User: The target is acyl carrier protein: MSSQQVPSSLRDILADILEISPEEVTPELGVGTIDNWDSFRHLQAILAIEGEYGVQFDPSRIAELTTVSLIQAELVAKGATL
The starting binder is a nanobody: QVQLQESGGGLVQAGGSLRLSCTTSGRTSSLKIVSWFRQAPGEEREFVGAIIPSVGLADYADSVKGRFTISRDNAKNTFYLQMNSLKTEDTAVYYCAASDRPVRAREANAAYWGQGTQVTVSS

A model of the two together, with the target as the first chain:
């Protein structure tokens, strides 16, 4: 799926934190698909996303949110409007 | 509404160690990133390292990796930069910086900055 399927605010946060172009932020993008997505940047991204959408992810689940599509699903589950 | 104060700078021999402190005050529970930068005369400000306060995970510039360590005290309003195996090229003014928003840790665009503390490494 293309980056157009990713909400623009989520796409822009991830592009900024991961230092990649917005077009590279596809639903399939994940920790295992690019080298830049390390533990440090993952936590930065999660914190930025929580702030943007006004949600708080369950700490036990943060390590499982390893792709853009998983993050989108969790945001919806927490009541965010995408 | 966050204030930062560095301390612990001074003159040290090459090969020695020094610990810098960054004391934070104000709404410190909102801090998302705490970073250390340094600047030598005539040079641009250089990233040294950063810590995510909520979990204690740190990242470092390649030039200091293995020699410098960032930590936080148990009272949680002071961050440390432990500098070991110091070299003359580590001579600089060291700044702590912080942001209450997630920003690129390696860029000098943090919301709050200390006044800096001088570190001079002599041969």
What is the site like?

Expert: It is mostly helical. The target's hydrophobic I13, I17, F40, L43, I46, L47, A48 and I62 lie among polar S39 and Q44 and charged D16, D38 and R41. All structures and binding outcomes here are computed, not measured. Numbering is sequential along each chain, with no antibody scheme.

User: The first trial is I52M+L57T+A58F in the binder's CDR2, with V103Y in CDR3. Would swapping the starting design for this variant improve predicted binding?

Expert: The start has no reliable placement on the target, so its contacts are unknown. No, this is a predicted setback. The variant's placement is also uncertain, leaving no contacts to explain it.

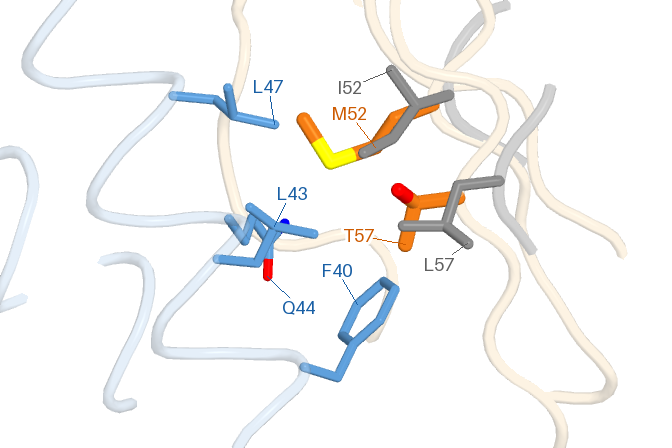
I52M+L57T near target F40, L43, Q44 and L47, with the old binder laid onto the new pose, old side chains gray, new ones orange and target residues blue. These views use one predicted model apiece and draw its polar contacts as dashes; some don't hold up in repeat predictions, and the text doesn't count them.

User: If I52F+L57I+V103L+A105P were made in those same loops, would modelled binding suffer?

Expert: Yes, it is expected to suffer. Neither design docks convincingly, so the cause is unclear, and the start remains the running best.

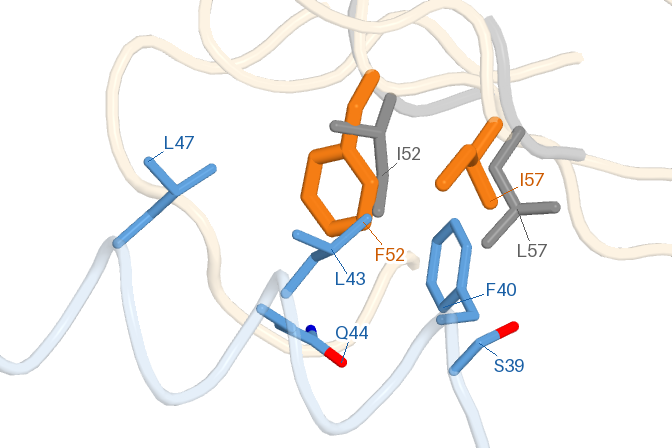
I52F+L57I near target S39, F40, L43, Q44 and L47.

User: Is the CDR3 variant R104G predicted to bind more tightly than the running best?

Expert: R104 has no contacts that can be trusted. Yes, the variant is predicted to bind far more tightly, and it becomes the running best. The binder now settles into a defined pose, with the G104 backbone hydrogen bonding to target D16. Glycine allows backbone shapes that other residues resist, which may help the loop fit.

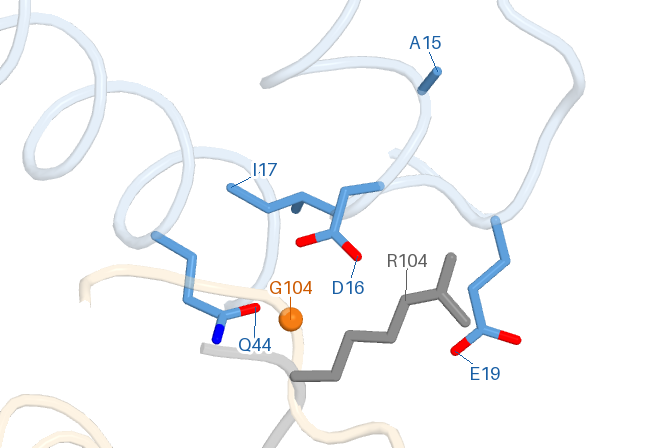
R104G near target D16, I17, E19 and Q44.

User: What happens when the binder also carries V103Y?

Expert: The V103 backbone hydrogen bonds to target Q44. With tyrosine, predicted binding deteriorates sharply. The ring rests against target I13, I17 and A48, but the pose shifts. Although binder P102 gains target L47, the G104 hydrogen bond goes, as does the salt bridge from binder D59 to target R41, and binder R106 nears that same positive R41. The rearrangement seems to cost more here than the ring earns.

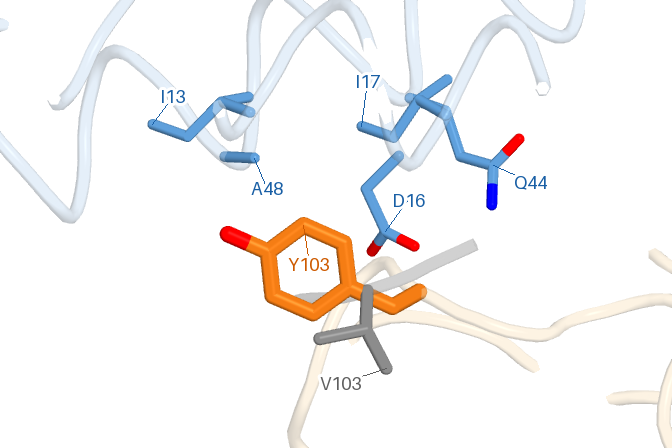
V103Y near target I13, I17, Q44 and A48.

User: What happens if we go with N109D in CDR3?

Expert: N109 hydrogen bonds to target D16. Predicted binding gets much weaker, and no dependable pose remains. An amide can donate a hydrogen bond to D16, whereas a carboxylate cannot and may repel it.

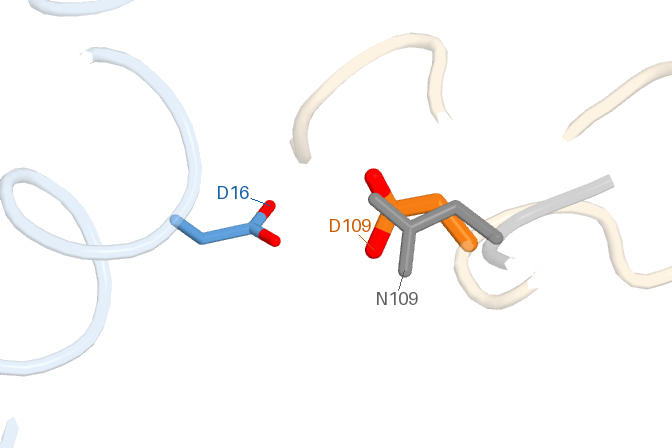
N109D near target D16.

User: Does A105P in CDR3 reduce the binder's modelled hold?

Expert: A105 only grazes target Q44. Yes, the modelled hold is reduced. Proline brushes target E19, R41 and Q44, while binder R106 loses its salt bridge to target D16. A stiffer backbone may position the neighbouring residues less well.

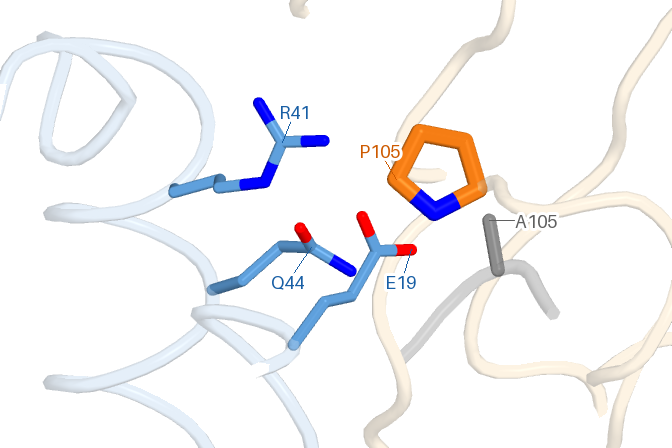
A105P near target E19, R41 and Q44.

User: Would swapping the running best for the I52L variant be an improvement?

Expert: I52, in CDR2, nestles against target F40, L43 and Q44. No, the prediction is a setback. Leucine keeps F40 and Q44 but loses L43. The two side chains are the same size, so where they branch probably matters.

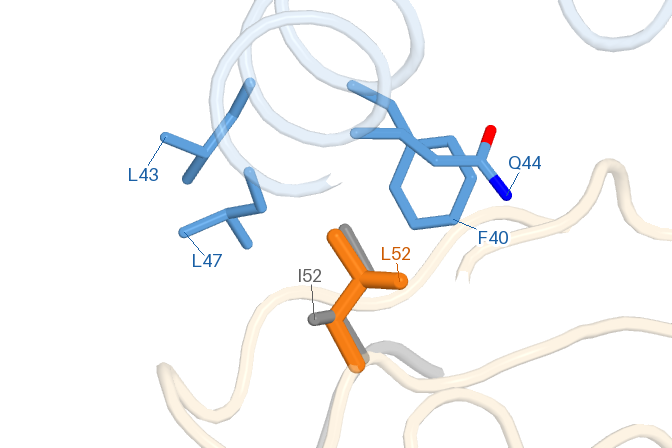
I52L near target F40, L43, Q44 and L47.

User: If L57I+D59N+V103L+R106Q were made, would predicted binding suffer?

Expert: In CDR2, L57 touches target F40 and L43, and D59 touches F40 and pairs with R41. In CDR3, V103 bonds to target Q44, and R106 pairs with D16 and touches E19. Yes, predicted binding would suffer greatly. L103 reaches target I17 and A48, and Q106 hydrogen bonds to E19, but both salt bridges and the G104 hydrogen bond vanish. Those losses may be responsible, though no single mutation can be blamed.

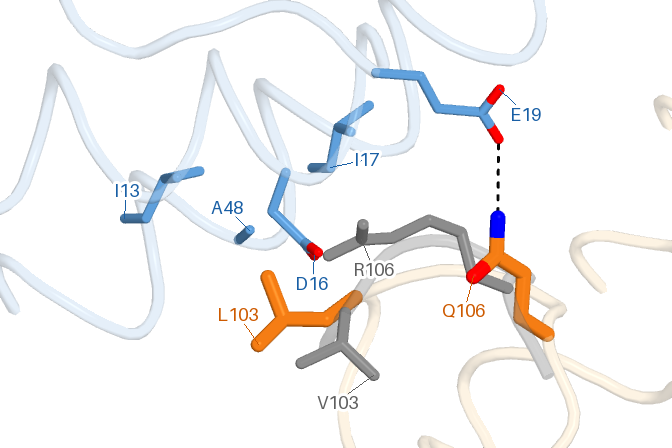
V103L+R106Q near target D16, I17, E19 and A48.

User: Is V55Y+G104R+A108L+N109D expected to bind more tightly than the running best?

Expert: V55 in CDR2 touches target L43, G104 and N109 both bond to target D16, and A108 has no lasting contact. No, it is expected to bind less tightly. Y55 adds target L47, and R104 forms a salt bridge with D16, but D109 has no steady partner and binder D59 and R106 lose their salt bridges. R104 and D109 can thus be accommodated in a pose, though the combined trade appears unfavorable.

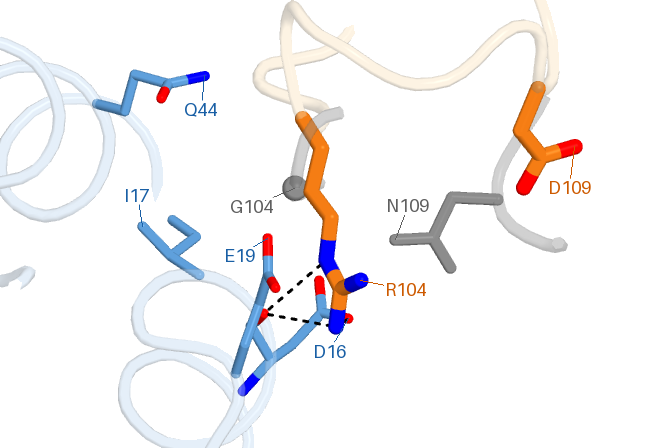
G104R+N109D near target D16, I17, E19 and Q44.

User: What happens when the binder carries V55Y+L57V+V103Y+E107S?

Expert: V55 touches target L43, L57 touches F40 and L43, V103 bonds to Q44, and E107 in CDR3 has no steady partner. Predicted binding improves, so these mutations join R104G in the running best.

Y55 spans target L43, L47 and I62, V57 keeps F40 and L43, and Y103 covers I17 and A48. S107 stays unengaged. Binder A50 now meets target F40, while binder P102 touches L47 and bonds to Q44 through its backbone. Broader hydrophobic contact plausibly outweighs the loss of both salt bridges and the G104 hydrogen bond. V103Y alone was a large predicted setback, so the combination matters, and no one mutation earns the credit.

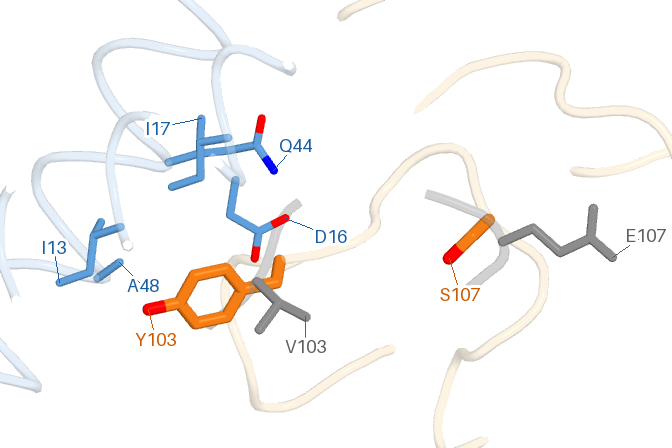
V103Y+E107S near target I13, D16, I17, Q44 and A48.

User: What happens if we go with A105P on this background?

Expert: A105 now rests against target F40. Modelled binding gets much weaker. Proline makes no steady target contact, and its ring may constrain the loop unfavorably, as suspected earlier.

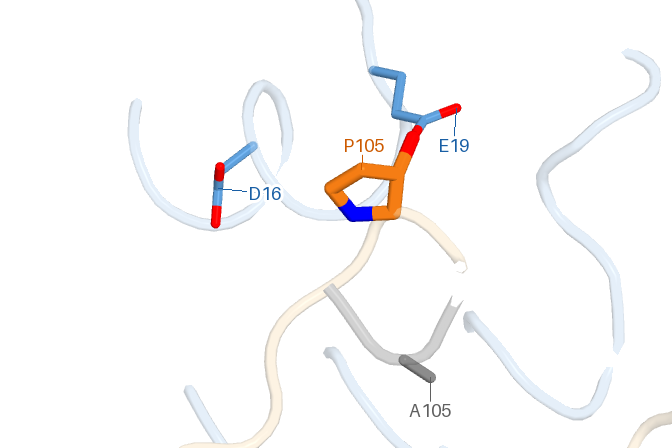
A105P near target D16 and E19, with the old binder laid onto the new pose.

User: Does L31I+S54E+A105P+A108L reduce the predicted hold?

Expert: L31 in CDR1 and A108 in CDR3 lack steady contacts, S54 in CDR2 skims target L47, and A105 meets target F40. Yes, the predicted hold is greatly reduced. The contacts hardly change, with even P105 touching F40, so they don't explain it. Still, every variant containing this proline has fared worse.

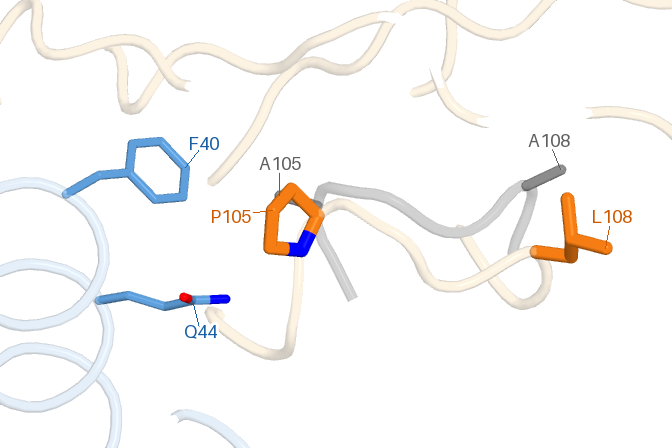
A105P+A108L near target F40 and Q44.

User: Would replacing the running best with the A50Y variant improve predicted binding?

Expert: A50, in CDR2, sits against target F40. No, it is a large predicted setback, and the binder's placement becomes uncertain. A space that suits a methyl group probably cannot take an aromatic ring.

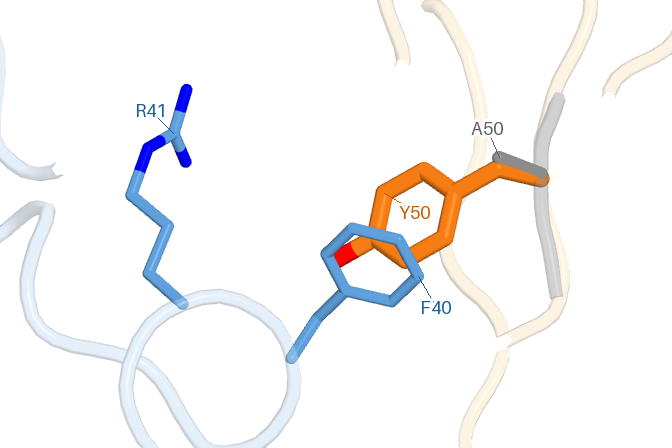
A50Y near target F40 and R41, with the variant laid onto the earlier design's pose.

User: If A50V+S54A+Y55L+R106Y were made, would computed binding suffer?

Expert: A50 meets target F40, S54 skims L47, Y55 covers L43, L47 and I62, and R106 lies near the like-charged R41. Yes, computed binding would suffer badly, and no trustworthy pose emerges. Crowding at position 50 or losing the ring at 55 could contribute, but the effects cannot be separated.

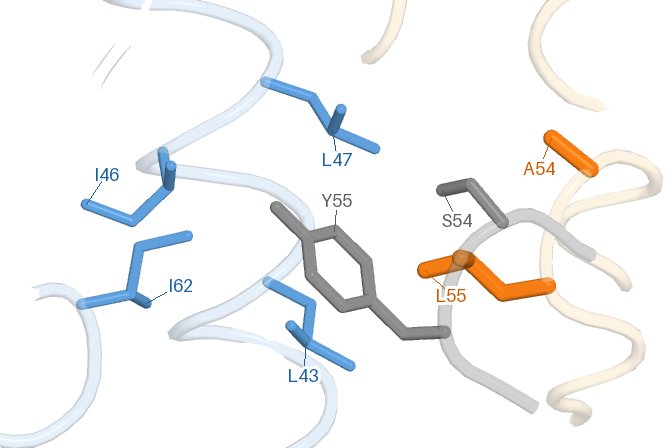
Y55L+S54A near target L43, I46, L47 and I62.

User: Is the I52V variant predicted to bind more tightly than the running best?

Expert: I52 contacts target F40 and L43. No, less tightly, by prediction. The shorter valine keeps only F40, and binder Y55 loses target L47. As with leucine, L43 slips away, suggesting that isoleucine's shape suits bridging the two.

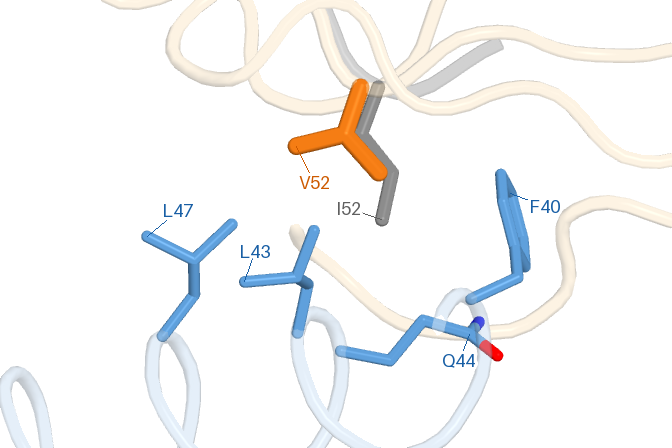
I52V near target F40, L43, Q44 and L47.

User: What happens when the binder carries I51V+Y55L+D59T+Y103R?

Expert: I51 in CDR2 grazes target F40, Y55 covers L43, L47 and I62, D59 touches F40 near the acidic D38, and Y103 lies on I17 and A48. Predicted binding deteriorates steeply. V51 and T59 still meet F40, but L55 keeps only L47, and R103 exchanges hydrophobic packing for a backbone bond to target Q44. Binder P102 loses its Q44 bond and L47 contact, and binder I33 gains F40 as A50 loses it. Thinner hydrophobic coverage is a likely cause.

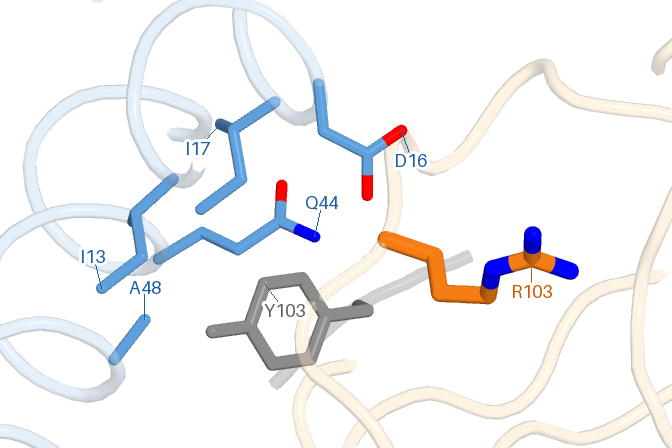
Y103R near target I13, D16, I17, Q44 and A48.

User: Which design is best overall, and what does this target want?

Expert: The best carries V55Y+L57V+V103Y+R104G+E107S, and is predicted to bind far better than the start, with a confidently modelled interface: QVQLQESGGGLVQAGGSLRLSCTTSGRTSSLKIVSWFRQAPGEEREFVGAIIPSYGVADYADSVKGRFTISRDNAKNTFYLQMNSLKTEDTAVYYCAASDRPYGARSANAAYWGQGTQVTVSS

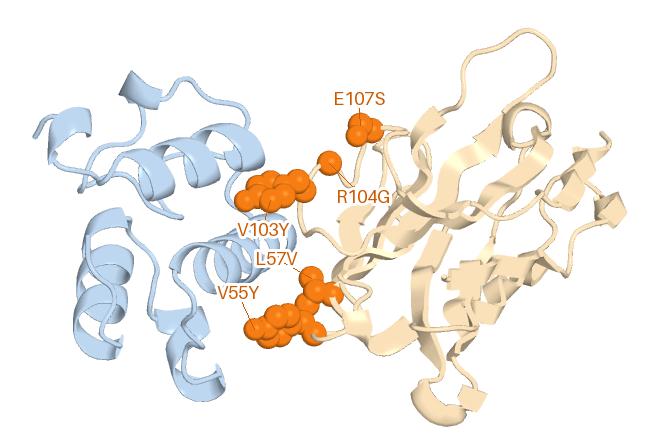
The whole final complex, with the target pale blue, the binder pale orange and side chains that differ from the start as orange spheres.

The predictions favor broad hydrophobic coverage of the target's helices. In CDR2, that means a small A50 against target F40, branched I52 and V57 across F40 and L43, and an aromatic Y55 reaching L43, L47 and I62. In CDR3, they favor P102 against target L47 and A48 with its backbone bonded to Q44, Y103 over I17 and A48, a flexible G104, and a small A105 beside F40. The two tyrosines and V57 are supported only as part of a combination. Binder D59 and R106 end up near like charges, target D38 and R41, so their earlier salt bridges appear dispensable when packing is broad enough.

The predictions argue against bulk at binder position 50, leucine or valine at 52, proline at 105, and an acid at 109, where asparagine can bond to target D16.